Designing a minibinder against an AIG2-like protein

The starting design was a 64-residue, three-helix minibinder set against an AIG2-like family protein from Erythrobacteraceae. Every structure and binding outcome described here was computed, and none was measured.

Target sequence: MSRFLFFYGVLIGDIAPPPVQRLLAGIGPGRPATVTGTLYAVDDPAGAHPALVAGGGTVKGMLYAAGSVDLAALDAFEGEDYARTPVVAQCGGERIEAQAYLWIAPTDGLEPIPDGDFARWLSASGRPPIGH

Starting binder: REYLPYFLAFLPTASEKELEESVEYYAKELEKLEAAGNPENEEAIRRASMYYRLAQKYLDLKRQ

Predicted structure:
Amino acid sequence: MSRFLFFYGVLIGDIAPPPVQRLLAGIGPGRPATVTGTLYAVDDPAGAHPALVAGGGTVKGMLYAAGSVDLAALDAFEGEDYARTPVVAQCGGERIEAQAYLWIAPTDGLEPIPDGDFARWLSASGRPPIGH
Amino acid sequence: REYLPYFLAFLPTASEKELEESVEYYAKELEKLEAAGNPENEEAIRRASMYYRLAQKYLDLKRQ
């Protein structure tokens, strides 16, 4: 099992709402990282969230040591449109095997994020992240 | 993915500190959403208001 998680959304760490902070209790420190893939925005009335699929682009995120995080609980929280999937993260000039929640639902009609940066997209959109 | 059921399960098990942080989190979120004045955020505002009021209610109960 990979000892690292790659997150590419914005509701993580100290900026997450307290229920999510509890869910991630035991997670290690985060470091900037990228993975190869294609990023979309999923925007619904309550807010937006990112969708990573296989592809040739570069997607920005954060790499965390999984620590003592309850992965089954995290899988349940992420829901059925995501699957925890092996990825290779580039972090500090190293290739690190990790797991990320890839989007496994259709991508038809989703807005592409060509620069792979969900935080930039979200800020420009004026929309809140989902989880509110 | 549905946050509301998760939040509802969290509230009765939350510590006083977690409830205080929830109240603060949603108070700040409401300030941001209301200041933006974006009519597309109406549903987000309604949800944040509900989360704020629920967190405050449970915090009050915890402090009794």

The binder's first two helices gathered Tyr3, Tyr6, Phe7, Phe10 and Tyr25 around the target's proline-rich stretch, Pro17 to Pro19. Nearby, binder Thr13 and Glu18 made polar contacts with target Arg22. The second and third helices and the loop between them reached the target's tail, Gly126 to His132, and the third helix also met target Pro45 and Ala46. Each mutant was made from, and compared with, the best design so far, called the template.

1. Changing Glu40 to Lys, in the loop before the third helix, was predicted to boost binding. Glu40 had offered only a backbone hydrogen bond to target Arg127. Lysine kept that bond, lay against Arg127 and added a salt bridge to target Asp43. Placing a positive charge near that aspartate probably explained the gain. This mutant became the template.

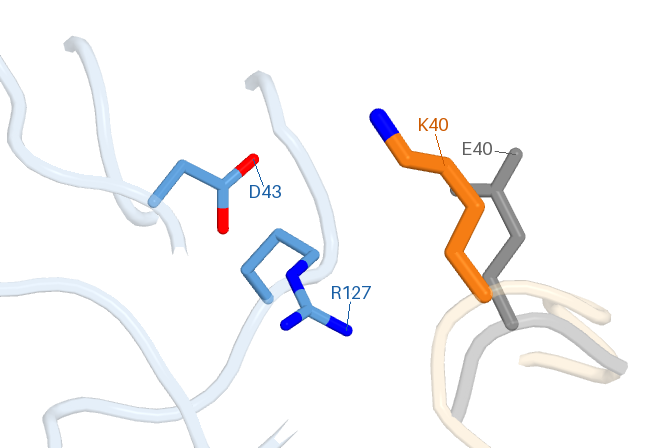
Binder Glu40 to Lys beside target Asp43 and Arg127, with the old side chain gray, the new one orange and target residues blue. These views use one predicted model apiece and draw its polar contacts as dashes; only those that persist from model to model count as bonds in the text.

2. With Tyr26 to Gln and Glu43 to Asp, computed binding went down sharply. Tyr26, in the second helix, had only grazed target Pro17, Gly131 and His132, while Glu43, in the third, had rested on Pro45 and Ala46. The mutant could not be placed reliably. Losing the ring or shortening the acid might have been responsible.

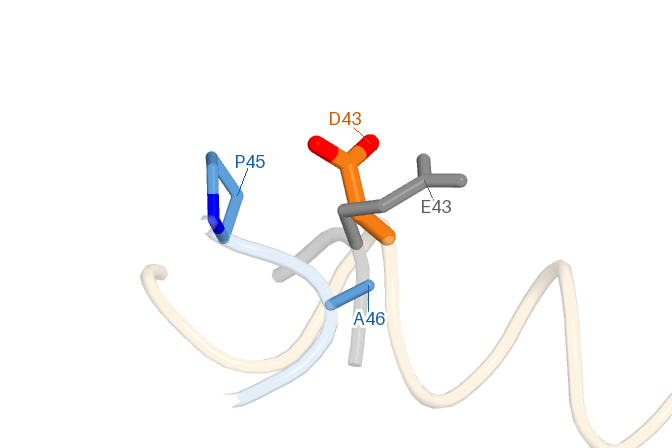
Binder Glu43 to Asp near target Pro45 and Ala46.

3. Thr13 to Ser, Lys40 to Trp and Glu43 to Val together scored far below the template in predicted binding. No dependable complex emerged. Tryptophan could not supply the salt bridge to target Asp43, and the other changes altered the residues facing target Arg22 and the Pro45 loop, so the cause could not be singled out.

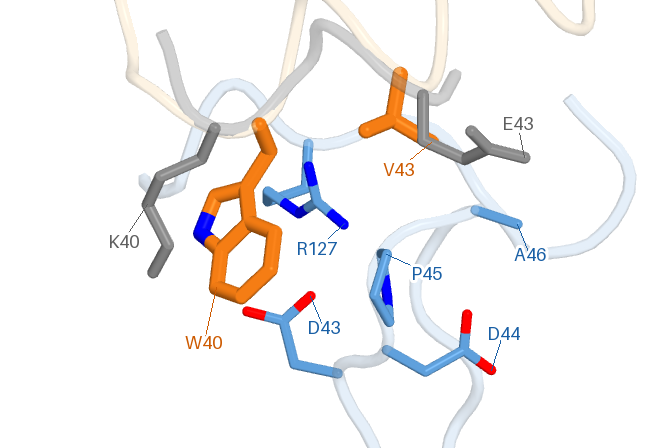
Binder Lys40 to Trp and Glu43 to Val, laid onto the template's pose, with target Asp43, Pro45, Ala46 and Arg127.

4. Ala14 to Leu, a single change, was expected to hurt binding badly. The alanine sat in the loop after the first helix, just within reach of target Arg22, and with leucine the binder's position became uncertain. So light a contact explained little, though a larger side chain may have crowded the turn or the arginine.

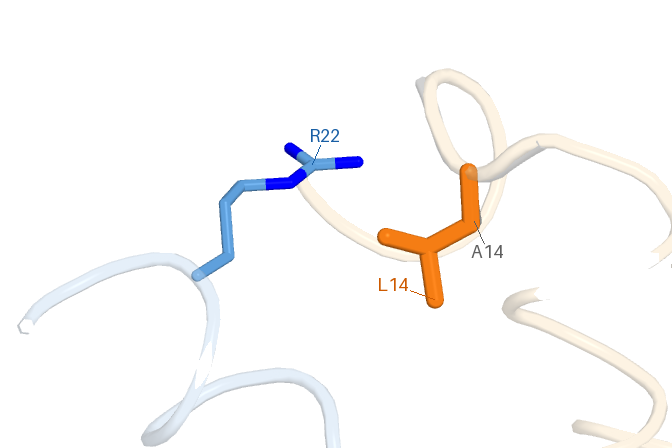
Binder Ala14 to Leu, laid onto the template's pose, beside target Arg22.

5. For Phe7 to Leu, Phe10 to Tyr and Tyr25 to Glu, predicted affinity decreased steeply. These three rings had covered target Ala16 through Pro19, and the mutant found no convincing placement. Prolines pair well with aromatic faces, so removing two rings and introducing a charge plausibly spoiled the fit, although no change was tested alone.

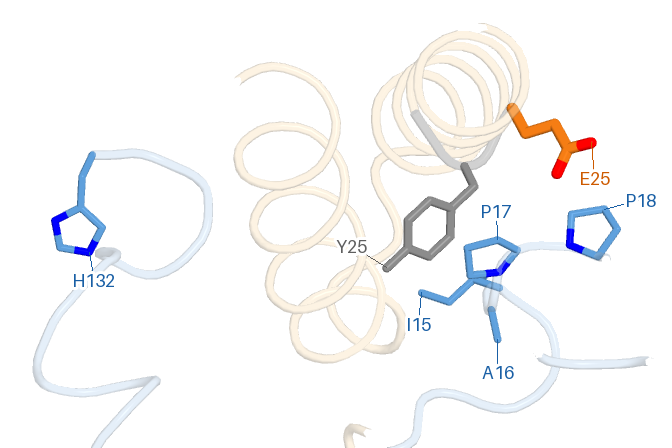
Binder Tyr25 to Glu near target Ala16, Pro17, Pro18 and His132.

6. Thr13 to Tyr was predicted to diminish binding greatly. At the end of the first helix, threonine had hydrogen-bonded to target Arg22 through both side chain and backbone. The model gave no trustworthy arrangement with tyrosine, whose much longer side chain probably could not reproduce that close contact.

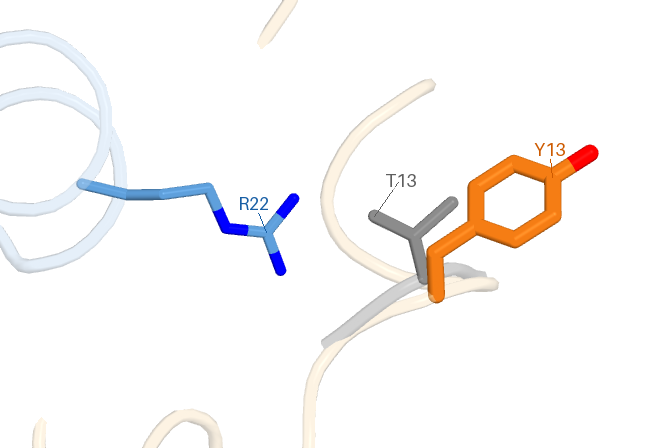
Binder Thr13 to Tyr, laid onto the template's pose, next to target Arg22.

7. Phe7 to Tyr left computed binding about level. Either ring lay against target Pro19, suggesting that the added hydroxyl mattered little. Binder Tyr3 also reached Pro19, and Tyr25 gained a hydrogen bond to the backbone of target Ile15, with no net benefit. The template kept Phe7.

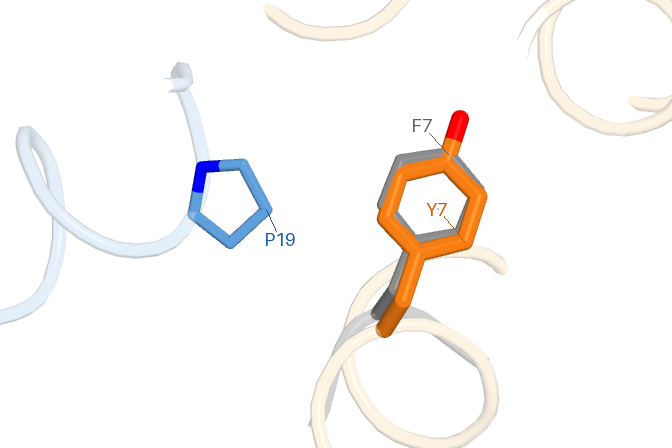
Binder Phe7 to Tyr against target Pro19.

8. When Tyr51 was changed to Trp, computed binding fell a long way. This third-helix tyrosine had leaned on His132, the target's last residue. With tryptophan the complex was poorly determined, perhaps because the wider ring did not fit or the hydroxyl was missed.

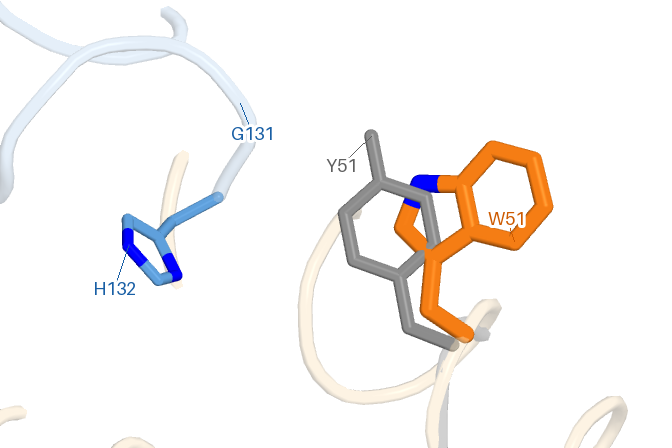
Binder Tyr51 to Trp, laid onto the template's pose, by target Gly131 and His132.

9. Arg1 to Pro with Tyr25 to Phe produced a large increase in predicted affinity. The binder's first residue gave up a salt bridge to target Asp81 and nestled among His49, Phe77, Tyr82 and Ile130. Phe25 lost the hydrogen bond to target His132 but kept tyrosine's other contacts and added Ile15. Binder Tyr3 gained Pro19, Val20 and Ile130, while Phe10, Leu33 and Lys40 each lost a contact. Better nonpolar burial likely outweighed the losses, though the credit could not be divided. Both changes were carried forward.

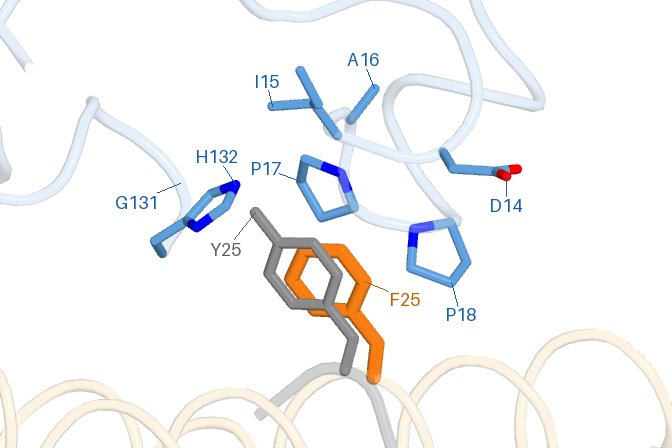
Binder Tyr25 to Phe along target Ile15 to Pro18 and His132.

10. The combination of Glu2 to Asp, Phe10 to Trp and Ala48 to Glu was expected to hurt binding severely. Asp2 kept the backbone hydrogen bond with target Phe77, Trp10 added Pro18 to its contacts with Pro19 and Arg22, and Glu48 pressed against His132. Elsewhere, contacts were both gained and lost, with binder Tyr3, Glu21 and Phe25 leaving target Ile130, Pro18 and Ala16, respectively. The larger residues may have displaced their neighbours, but the contacts did not explain so large a drop.

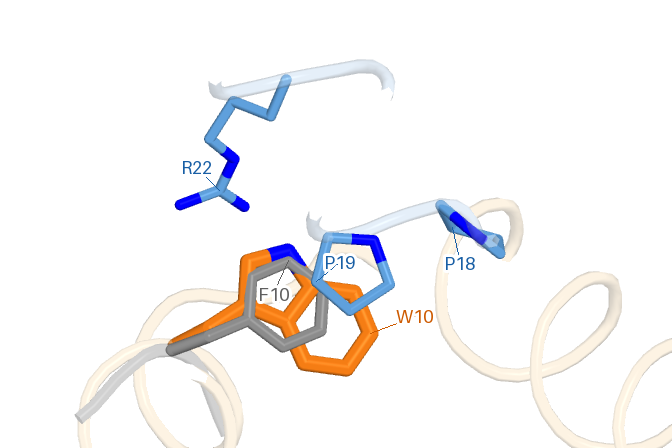
Binder Phe10 to Trp beside target Pro18, Pro19 and Arg22.

11. Tyr3 to Phe, Phe7 to Met and Glu21 to Asp were predicted to diminish binding markedly. All three positions had touched the target's prolines, with Tyr3 also reaching Val20, Ile130 and Gly131. The mutant's docking was unresolved. Replacing the ring over Pro19 with flexible methionine was one possible cause, but this mutant did not isolate it.

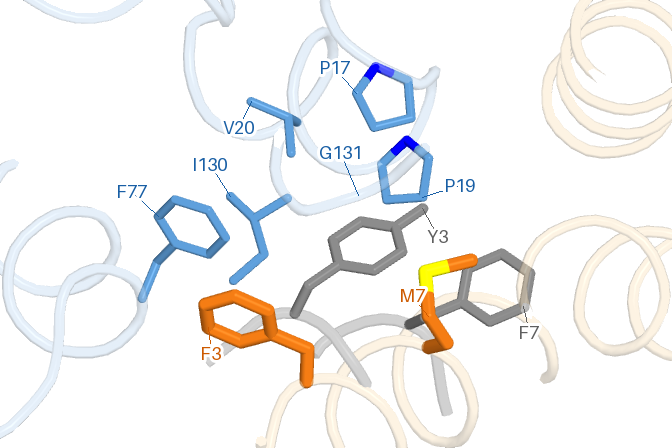
Binder Tyr3 to Phe and Phe7 to Met, laid onto the template's pose, with target Pro17, Pro19, Val20 and Ile130.

12. After Phe10 to Leu and Phe25 to Met, computed binding went far down. Phe10 had covered target Pro19 and Arg22, and Phe25 had spanned Ile15 to Pro18 and His132. Both replacements were hydrophobic, yet no reliable complex formed in the model, suggesting that a flat ring mattered at one or both positions.

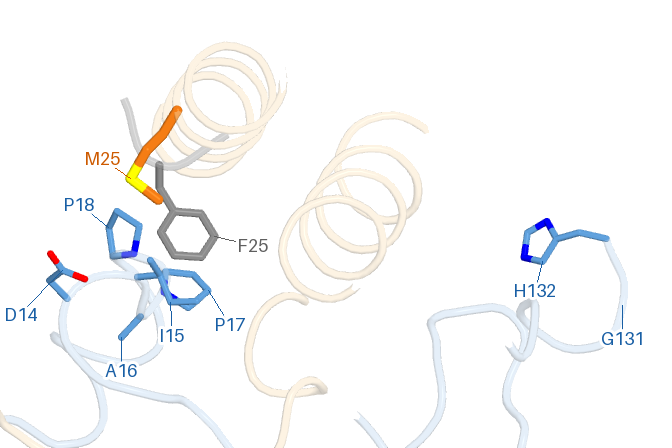
Binder Phe25 to Met near target Ile15 to Pro18 and His132.

13. Thr13 to Ile, on its own, scored well below the template in computed binding. Isoleucine kept threonine's branched shape but lacked the hydroxyl that bonded to target Arg22. The binder's placement became doubtful, so this template may have depended on that hydrogen bond.

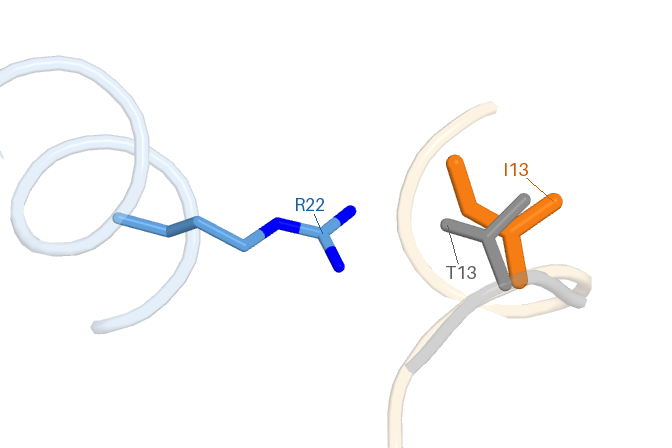
Binder Thr13 to Ile, laid onto the template's pose, facing target Arg22.

14. Predicted affinity decreased greatly with Tyr26 to Glu, Asn41 to Phe and Ala48 to Leu. Tyr26 had hydrogen-bonded to the backbone of target Gly131, Asn41 had done likewise with Gly126, and Ala48 had skimmed His132. No credible binding mode remained. Removing two hydrogen-bond donors from the target's tail was a plausible cause, as was the extra bulk.

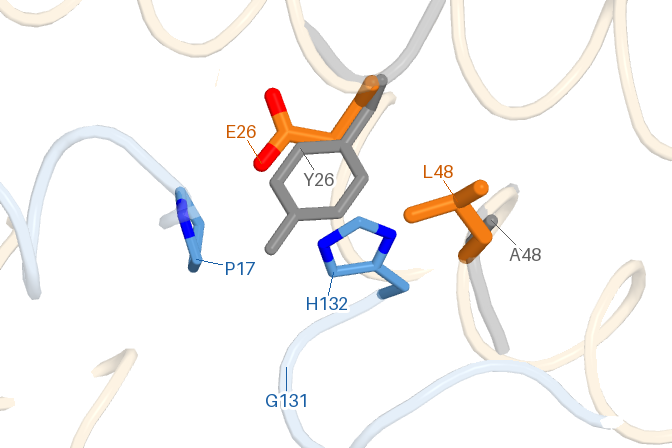
Binder Tyr26 to Glu and Ala48 to Leu, laid onto the template's pose, with target Pro17, Gly131 and His132.

15. Glu2 to Asn, Tyr3 to Phe and Thr13 to Ile were together expected to help binding. Asn2 kept the backbone bond with target Phe77 and added a hydrogen bond to the backbone of Ala76. Phe3 held on to Val20 and Gly131, exchanging Pro17, Pro19 and Ile130 for Phe77. Ile13 rested against Arg22 and bonded to it through its own backbone. Binder Tyr6 gained hydrogen bonds to the backbone of Pro19 and Leu23, while Glu29 and Arg47 lost theirs to the target. Since Ile13 alone had been costly, its partners may have reseated the first helix enough to accommodate it. All three entered the template.

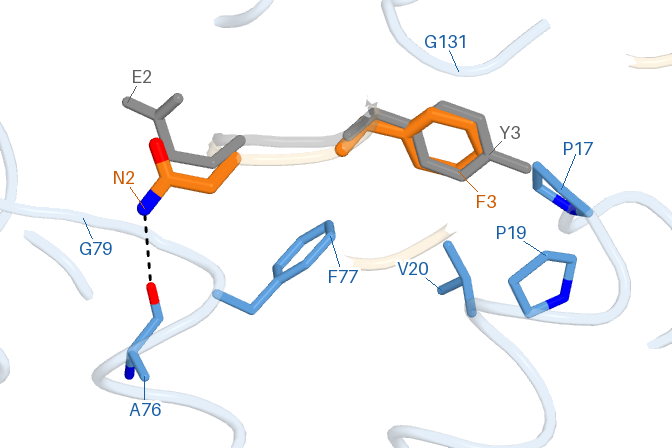
Binder Tyr3 to Phe and Glu2 to Asn near target Val20, Ala76, Phe77 and Gly131.

16. With Pro12 to Glu, Glu21 to Asp and Arg47 to Met, computed binding went up. Position 12 had no lasting contact with the target before or after, Asp21 still met Pro18, and Met47 still met Ala46. Binder Pro1 lost Ile130, and Ile13 lost its backbone bond to Arg22. The contacts did not account for the gain, though removing a proline may have steadied the first helix. This mutant became the template. With Phe3 and Asp21 both now accepted, Met7 looked the likeliest liability in mutant 11.

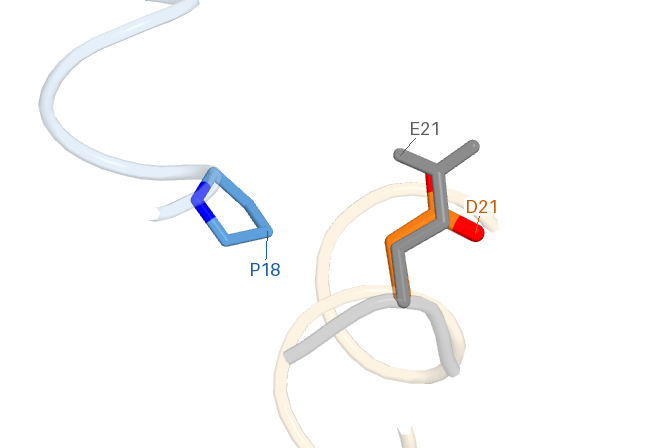
Binder Glu21 to Asp beside target Pro18.

17. Tyr6 to Met, Glu29 to His and Ala48 to Leu were predicted to diminish binding. Met6 still touched target Pro19 and Phe77, but lost its contact with Leu23 and both of tyrosine's hydrogen bonds to the target backbone. His29 and Leu48 lay against His132, while binder Tyr26 lost its hold on Gly131 and His132. Losing the two tyrosines' bonds probably outweighed the new nonpolar contacts.

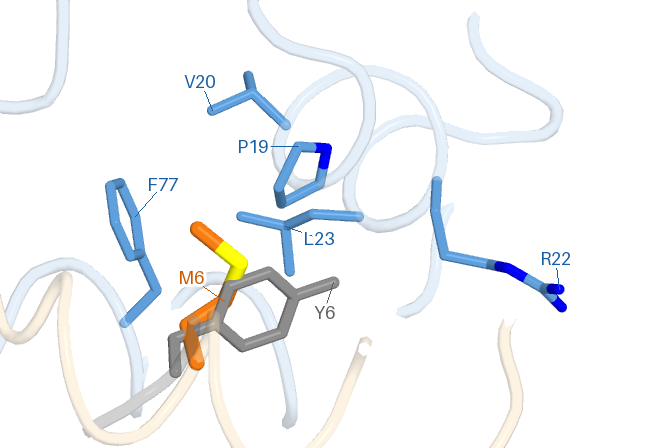
Binder Tyr6 to Met among target Pro19, Leu23 and Phe77.

18. Asn38 to Gly with Lys40 to Met scored below the template in predicted affinity. Asn38 had brushed target Ser125 and Gly126, and Lys40 had made a backbone hydrogen bond to Arg127. Neither replacement stayed in touch with the target. Binder Ala44 also lost its backbone bond with Pro45, although Glu29 regained a bond to His132. A floppier, less positive loop may have been the cause.

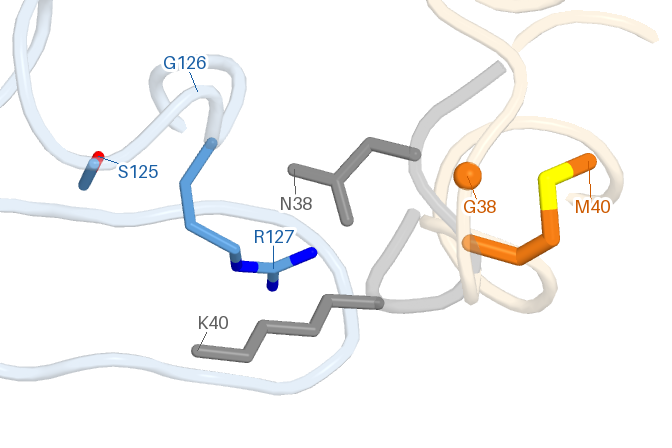
Binder Lys40 to Met and Asn38 to Gly near target Ser125, Gly126 and Arg127.

19. Phe7 to Asp and Glu18 to Asn were expected to hurt binding heavily. The first put a charge where a ring had covered target Pro19, and the second removed the charge behind the second helix's salt bridge with Arg22. The model could not settle on a complex, and either change might have been enough.

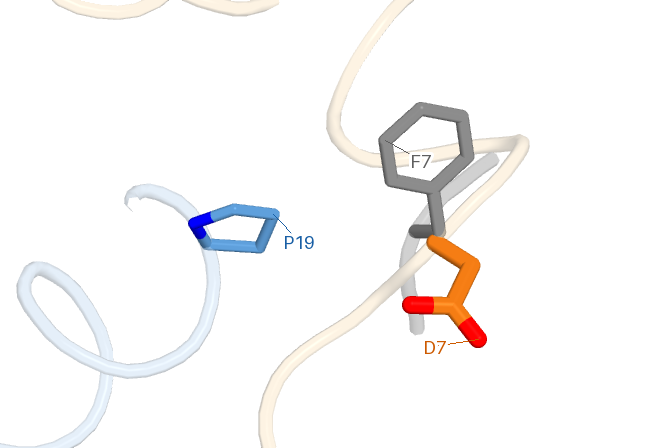
Binder Phe7 to Asp, laid onto the template's pose, at target Pro19.

The best design was mutant 16, which carried Pro1, Asn2, Phe3, Glu12, Ile13, Asp21, Phe25, Lys40 and Met47. Its interface was modelled with confidence, and its predicted binding was far above that of the starting design.

Final binder: PNFLPYFLAFLEIASEKELEDSVEFYAKELEKLEAAGNPKNEEAIRMASMYYRLAQKYLDLKRQ

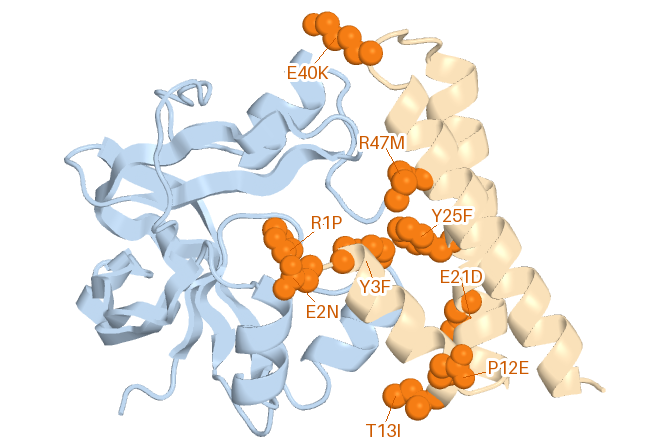
The final complex, with the target pale blue, the binder pale orange and side chains that differ from the start as orange spheres.

The predictions favored, above all, an aromatic cover for target Pro17 to Pro19: Phe or Tyr at binder position 7, Phe at 10 and 25, and Tyr6 with its hydrogen bonds to the target backbone. Around target Phe77 they favored Pro1, Asn2 and Phe3, each introduced alongside other changes. Target Arg22 was best met by an acidic Glu18 and a small Ala14, with Thr at 13 or, in the company of Asn2 and Phe3, Ile. Along the target's tail they favored Tyr26 and Asn41 as hydrogen-bond donors, a positive Lys40, and Tyr51.

The single changes predicted to be costly were Leu14, Trp51, Tyr13 and Ile13 without its partners. Mutants that put aliphatic or charged side chains in place of the rings over the prolines, enlarged Ala48, or replaced Glu43 also fared worse in the models, although each carried more than one change.